# Side-chain replacements in a minibinder against an HPF/RaiA family protein

The target was an HPF/RaiA family ribosome-associated protein from a Planctomycetota bacterium. The site comprised an exposed β-strand, the adjoining sheet and helix, and part of the C-terminal tail. All structures and outcomes were computed, and none rests on a binding measurement.

Target sequence: MQITIHGHLVPIPASLAQYARHRLSQALGKHAHHISRVTLRLVQTVQNRIPHWVCVLDLGRSGTVIVRSTIDERLAACAEIADRAAASVAHRLYRPAAPSGRVHSTIQPPQHVRTIT

Starting minibinder, 83 residues: MSKREREALRVMLTIYRDRVAEEAEPDEDVIVITPEEQAEASEEFRRIISRMPDETIDSILERYASGLYDQDEIWEEFERANQ

Predicted complex (target, then binder):
């Protein structure tokens, strides 16, 4: 299980990154063989000054789980992310098939048509 | 499908997951990409990659392997190949 921690527009102190890595490893450790990669990002947009955490968990054949948190306090946000990620991953592992086989992805390669021919 | 094309598919699926995360509403705490949705995206990317010039595939792989990539630039190049 590879864990990558990255800040975008918001610096992440080394101590915070180390705490987040520890919490993710602790919470996800028993699922580690089902998780290929964990990416944790701290994101702040120009429009919204409140930063938020985004955690992407690649479960291979079980799909992908993405967990977010907008808690202001950074240690609490990391703890919530780790706990929510562990719960969500466990839920996916107990239910390997989607409840609806007709779930259609709305995400597809962009379709850009230039109006100048 | 060549080894080069399989690697490009892996890169595009990684970028796809990152874009789903970035496009989600701020109040969405958990987002799941089901195996079915991931398979559908994978199949579409395979079709697009099969039409790509080798030069375009190599460009994507080089930028991704460098670790200094802008996912929007890679996605836009992928979009152009879908035209």
């Amino acid at each position: 299980m590879q864990i990558t921690i990255h800040g975008h527009l918001v610096p992440i102190p080394a101590s915070l990154a180390q705490y987040a890595r520890h919490r993710l490893s602790q919470a996800l450790g028993k699922h580690a063989h089902h998780i290929s990669r964990v990416t944790l990002r701290l994101v702040q947009t120009v429009q919204n000054r409140i930063p938020h955490w985004v955690c992407v968990l690649d479960l291979g054949r079980s799909g992908t789980v993405i967990v977010r948190s907008t808690i202001d306090e950074r240690l609490a946000a990391c703890a919530e992310i780790a706990d929510r990620a562990a719960a969500s991953v466990a839920h996916r592992l107990y239910r390997p098939a989607a409840p609806s086989g007709r779930v259609h992805s709305t995400i597809q390669p962009p379709q850009h048509v230039r109006t100048i021919t | 499908m060549s080894k080069r094309e399989r690697e490009a598919l892996r890169v595009m699926l990684t970028i796809y997951r990152d874009r789903v995360a970035e496009e989600a509403e701020p109040d969405e705490d958990v987002i799941v990409i089901t195996p079915e949705e991931q398979a559908e995206a994978s199949e579409e990317f395979r079709r697009i990659i099969s039409r790509m010039p080798d030069e375009t595939i190599d460009s994507i792989l080089e930028r991704y392997a460098s670790g200094l990539y802008d996912q929007d630039e890679i996605w836009e190049e992928f979009e152009r190949a879908n035209q």

The starting binder paired its strand and preceding loop with the backbone of target Thr64, Ile66 and Arg68, while its first helix lay over target Val56 and Ile66. Each variant was built from, and compared with, the current lead, meaning the best design so far.

## 1. Thr14Ser/Glu25Pro/Ile31Trp

For this variant, the predicted strength of binding fell. Binder Trp31 kept the strand pairing and packing with target Ile66 but lacked isoleucine's packing against Arg68. In the binder's loop, Pro25 preserved a backbone hydrogen bond to Arg68, while helical position 14 lost only a marginal contact. No single cause was isolated.

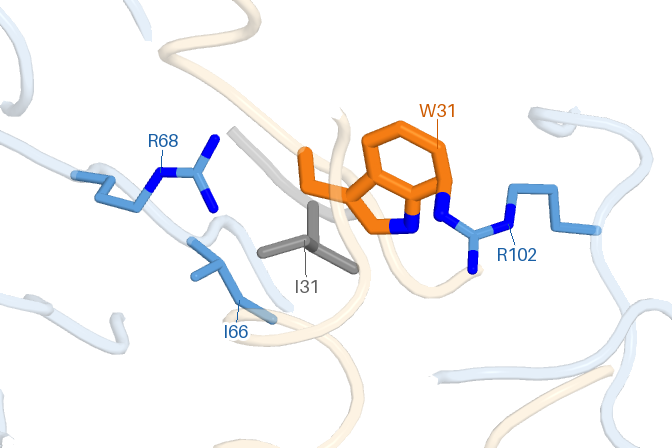
Ile31Trp beside target Ile66 and Arg68, with the old side chain gray, the new one orange and target residues blue. The close-ups each come from a single predicted structure, whose polar contacts are dashed; some don't hold up in repeat predictions, and the text doesn't count them.

## 2. Glu36Tyr

The Glu36Tyr variant showed essentially unchanged predicted binding. Neither side chain at this second-helix position engaged the target consistently, so the aromatic ring apparently added little. Neighboring Glu37 lost its contact with target Val103 without evident cost.

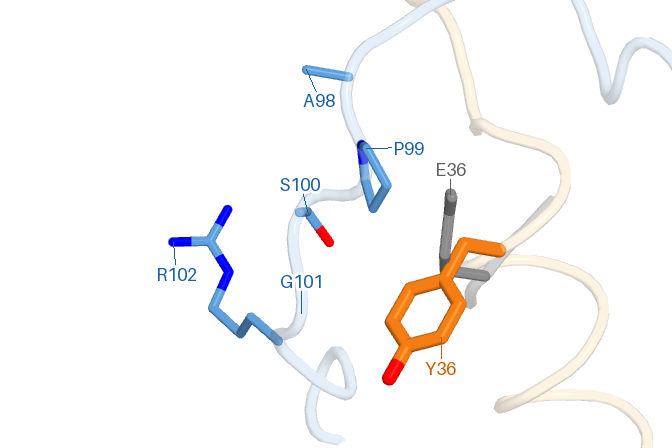
Glu36Tyr with target Pro99, Ser100 and Arg102.

## 3. Asp29Glu/Pro35Glu/Ile48Gln

This combination was classed as affinity-reducing in the predictions. Binder Asp29 had paired with target Arg68, Pro35 had rested on target residues 61–63, and Ile48 had made no stable contact. The variant could not be placed reliably, so losing the proline's packing was only one possible explanation.

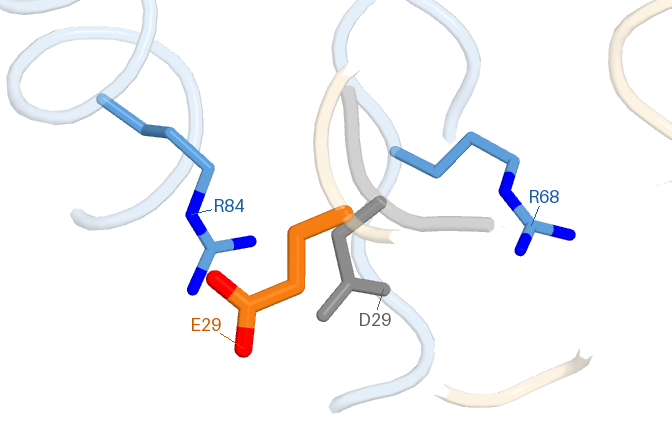
Asp29Glu with target Arg68 and Arg84.

## 4. Ala21Lys/Glu25Lys/Ile33Thr

Binding of this variant was predicted to be far weaker than that of the current lead. Binder Ala21 and Ile33 had packed against target Ile66 and Thr64, respectively, and Glu25 had bonded to Arg68. No dependable complex emerged. The lysines may have crowded the sheet or been repelled by this arginine-rich surface.

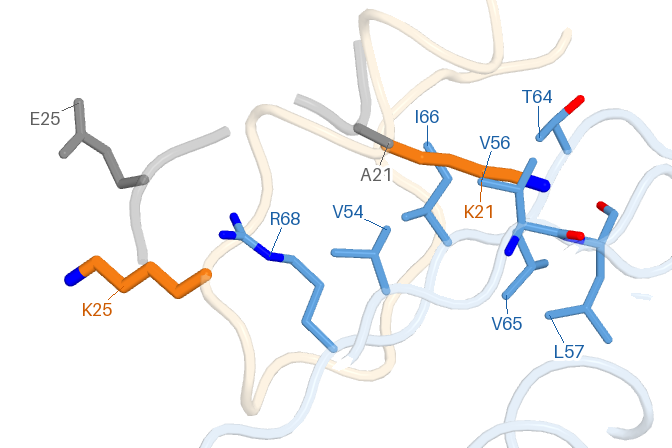
Ala21Lys/Glu25Lys superimposed on the earlier pose, with target Val54, Ile66 and Arg68.

## 5. Arg17His/Ala24Gly/Ile31Trp

With these replacements, predicted binding improved, and the variant became the current lead. Binder His17 gave up arginine's salt bridge to target Asp58 and its contacts with Thr64, packing instead on Val56 and Ile66. Trp31 covered both Ile66 and Arg68, while Gly24 remained peripheral.

The binder repositioned, losing some contacts with target Thr64 and Val103 but reaching Arg41 through Thr14 and Tyr64, and His8 through Tyr69. Because Trp31 also appeared in variant 1, it evidently did not guarantee a gain.

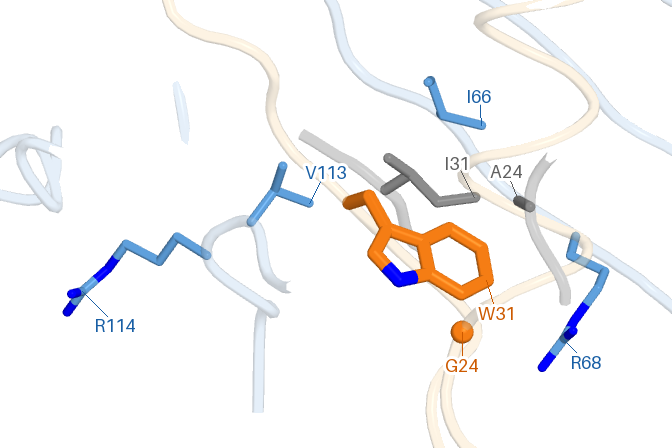
Ile31Trp and Ala24Gly with target Ile66 and Arg68.

## 6. Glu40Ala

After Glu40Ala, the complex was expected to form about as readily as before. The pose shifted, but neither residue at this second-helix position made a lasting contact, suggesting that the carboxylate was dispensable.

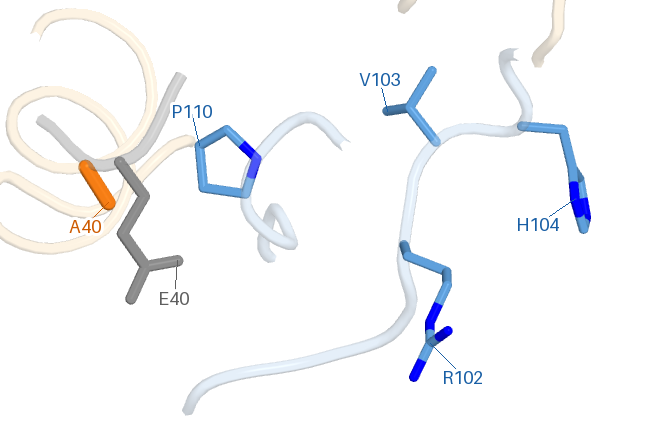
Glu40Ala with target Arg102, Val103 and His104.

## 7. Pro26Gln

For Pro26Gln, the computed strength of binding declined. Both loop residues only grazed target Arg68, and binder Asp29 even gained a salt bridge to it as the pose moved. The contacts did not explain the decline; proline may have usefully stiffened the loop leading into the strand.

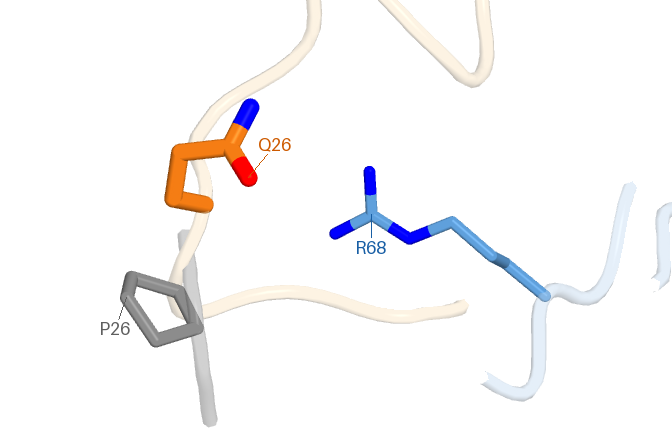
Pro26Gln beside target Arg68.

## 8. His17Leu/Ala21Tyr/Gly24Asp

This variant showed greatly reduced predicted binding. In the current lead, His17 lay on target Val56 and Ile66, Ala21 sat against Val54 and Arg68, and Gly24 was peripheral. The variant's placement was uncertain. Tyrosine plausibly overfilled the alanine's space, although the other replacements could also have contributed.

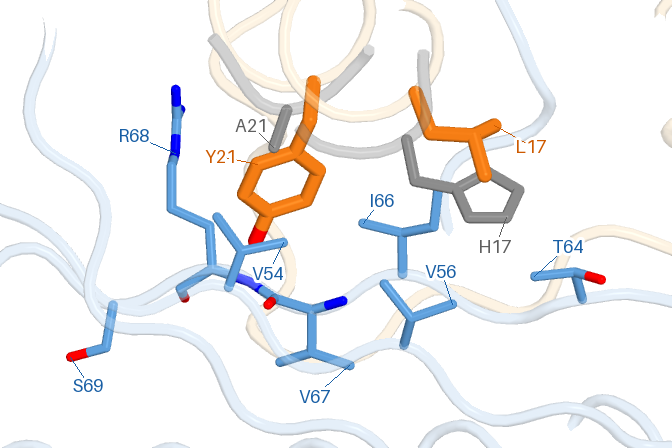
Ala21Tyr and His17Leu superimposed on the earlier pose, with target Val54, Val56, Ile66 and Arg68.

## 9. Arg19Tyr/Trp31Val/Glu44Ser

The predictions classed this set as strongly affinity-reducing. Binder Val31 kept the strand pairing but no longer covered target Ile66 and Arg68, probably being too short. The shifted binder also lost hydrogen bonds to target His8, Arg41 and Arg68. Tyr19 gained packing on target Pro109 and Pro110, evidently without compensating, and position 44 lost only a faint contact.

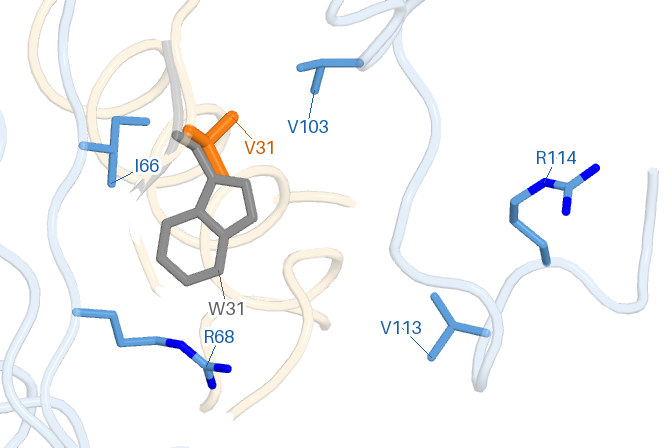
Trp31Val with target Ile66 and Arg68.

## 10. Glu22Leu

Binding of the Glu22Leu variant was predicted to be far stronger, making it the current lead. In the binder's first helix, glutamate had hydrogen-bonded to target Thr45, whereas leucine packed against Val43 and His52 in an adjusted pose. This lone replacement suggested that the patch preferred nonpolar cover to a charged group, which is costly to strip of water.

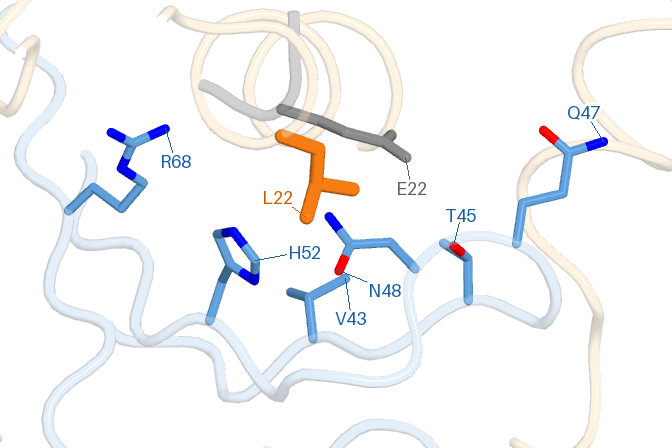
Glu22Leu with target Val43, Thr45 and His52.

## 11. Val20Ile/Ile33Val/Glu37Gly

With these replacements, predicted binding stayed about where it was. Binder Ile20 packed on target Ile66 as valine had. Val33 retained the backbone pairing with target Thr64 but lost packing on Ile66, and Gly37 gave up a hydrogen bond to the backbone of target Gly101. The effects were either small or offsetting.

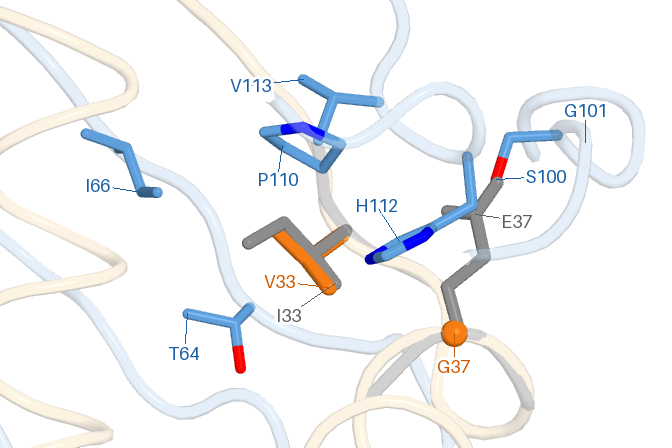
Ile33Val/Glu37Gly with target Thr64, Ile66 and Gly101.

## 12. Asp29Thr

Following Asp29Thr, the complex was expected to form about as readily. Threonine kept the backbone pairing with target Arg68 and the packing on Arg84, but lost the salt bridge to Arg84. The charge therefore seemed inessential, although a new contact between binder Asp70 and target Val46 may have compensated.

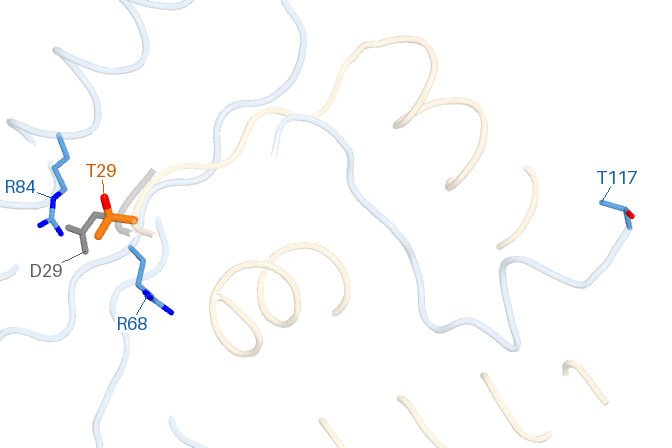
Asp29Thr with target Arg68 and Arg84.

## 13. Arg19Glu/Val20Leu/Glu40Ile

For this variant, the modelled strength of binding dropped. Binder Leu20 scarcely reached target Ile66, suggesting that β-branched valine and isoleucine fitted better. Glu19 picked up target Pro110, but position 40 lost Val103 and binder Tyr16 lost Pro109 as the pose shifted, leaving several possible causes.

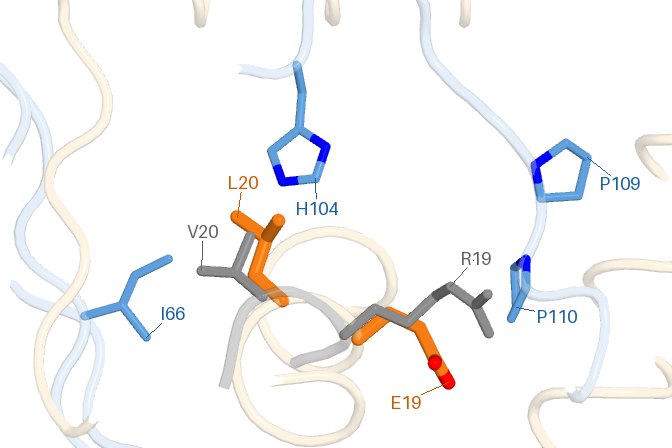
Arg19Glu/Val20Leu with target Ile66, Pro109 and Pro110.

## 14. Leu22Pro/Glu28Arg/Val32Ala

This variant showed sharply reduced predicted binding. Binder Leu22 had covered target Val43 and His52, Glu28 had bonded to Arg68 through its backbone, and Val32 had packed on Arg92. No reliable arrangement was found. Proline may have distorted the helix, arginine added potential repulsion, and alanine offered less packing surface.

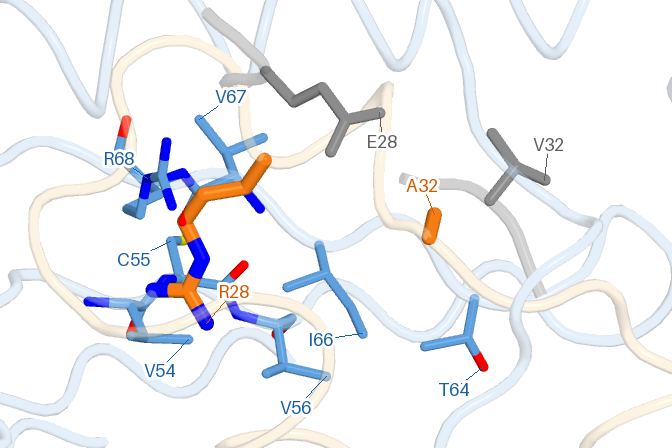
Glu28Arg/Val32Ala superimposed on the earlier pose, with target Ile66, Val67 and Arg68.

## 15. Glu37Asp

Glu37Asp was classed as affinity-neutral in the predictions. The shorter side chain lost the hydrogen bond to target Gly101 and only brushed Ile107 in a shifted pose. As in variant 11, that bond appeared expendable.

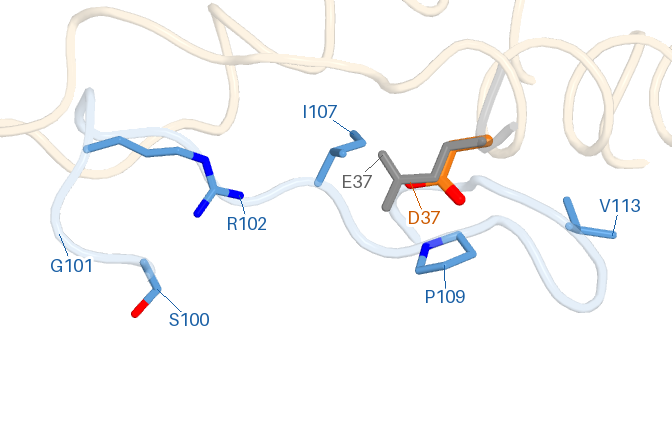
Glu37Asp with target Gly101 and Ile107.

## 16. Leu22Phe/Gly24Ala/Glu28Ser

Binding of this variant was computed to be much weaker than that of the current lead. Binder Phe22 extended leucine's contacts to target Thr45, Val54 and Arg68. However, loop positions 24 and 28 both lost backbone hydrogen bonds to Arg68, and binder Asp18 and Val30 lost packing on target Arg41 and Ser88. Either the bulky ring or the altered loop could have disturbed the fit.

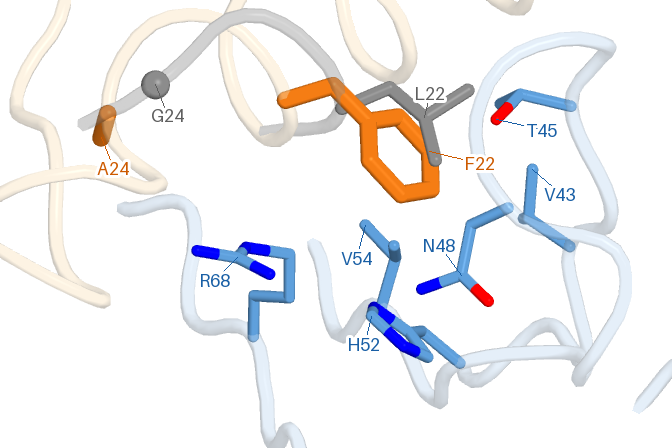
Leu22Phe/Gly24Ala with target Val43, His52, Val54 and Arg68.

## 17. Ile48His

With Ile48His, predicted binding held roughly steady. This second-helix position lost its packing on target Ile107, and binder Tyr16 lost Pro109. These contacts with the target's tail apparently contributed little.

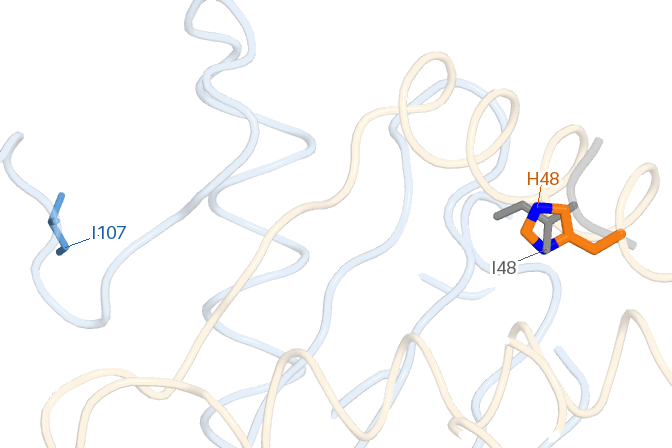
Ile48His beside target Ile107.

## 18. Ala21Glu/Glu37Lys/Asp72Tyr

After these replacements, the complex was expected to form far less readily. Binder Ala21 had nestled against target Val54 and Arg68, Glu37 had bonded to Gly101, and Asp72 had been peripheral. The variant had no trustworthy binding geometry, like both earlier variants that enlarged position 21. This suggested limited room there, although Ala21 was never replaced alone.

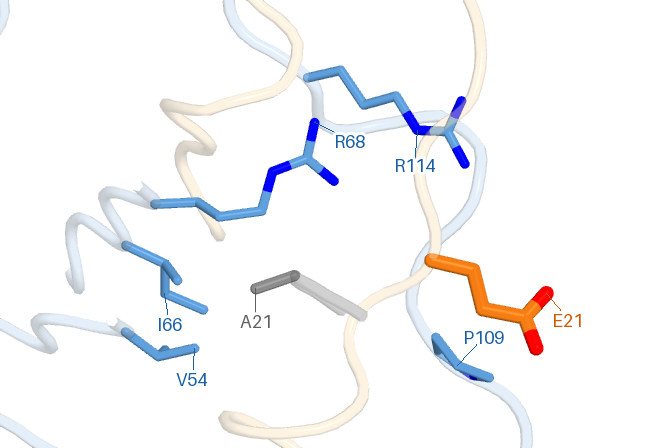
Ala21Glu superimposed on the earlier pose, with target Val54, Ile66 and Arg68.

## 19. Ile15Leu/Val20Ile/Ile33Val

For this variant, the predicted strength of binding grew, and it became the current lead. Position 15 made no stable contact before or after. Binder Ile20 still packed on target Ile66, while Val33 kept only its pairing with Thr64. In the shifted pose, binder Arg19 bonded to the backbone of target Gln108, Leu22 reached Thr45 and Asp70 reached Val46, while Tyr16 left Pro109.

Variant 11 shared two of these replacements without a gain, so Leu15 may have acted indirectly, or retaining Glu37 may have mattered here.

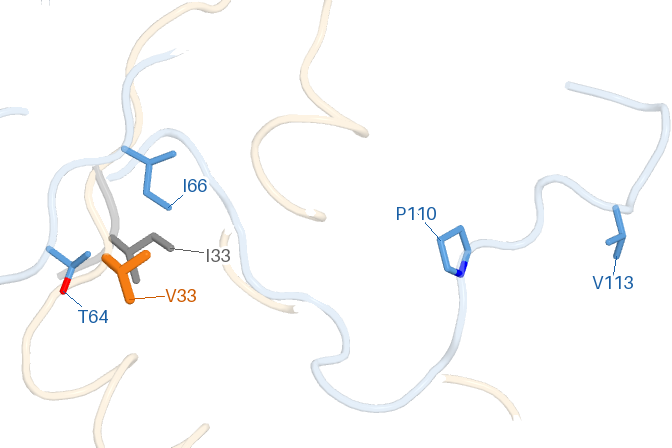
Ile33Val with target Thr64 and Ile66.

## Final design and target preferences

Variant 19 was the best design overall, with a confidently modelled interface and far stronger predicted binding than the start. It carried Ile15Leu/Arg17His/Val20Ile/Glu22Leu/Ala24Gly/Ile31Trp/Ile33Val.

Final sequence: MSKREREALRVMLTLYHDRIALEGEPDEDVWVVTPEEQAEASEEFRRIISRMPDETIDSILERYASGLYDQDEIWEEFERANQ

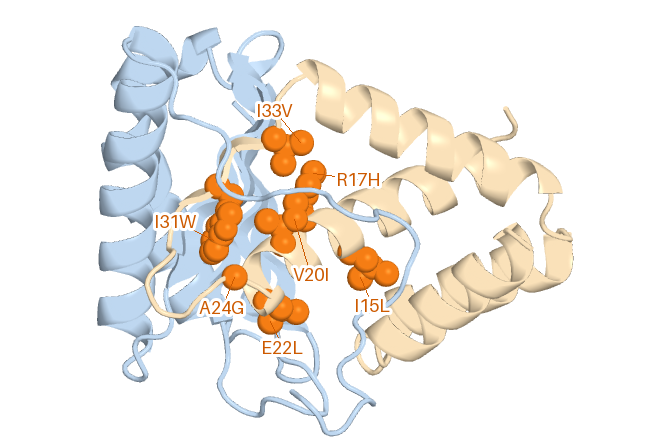
The final complex, with the target pale blue, the binder pale orange and side chains differing from the start as orange spheres.

The predictions favored backbone pairing with target Thr64, Ile66 and Arg68, flanked by closely fitted packing. The clearest side-chain preference was leucine over glutamate at binder position 22, against target Val43 and His52. Support from combined replacements pointed to His17, valine or isoleucine at 20, and a large hydrophobic residue at 31, all around target Ile66, together with a small Ala21. The favored loop contained Gly24 and Pro26 and presented its backbone to target Arg68, and the best design also engaged target His8 and Arg41.

Binder positions 29, 36, 37, 40 and 48 tolerated at least one replacement with little predicted effect. The predictions disfavored glutamine at 26 and, less certainly, bulk or charge at 21, proline or phenylalanine at 22, leucine at 20, valine at 31, and added positive charge near target Arg68.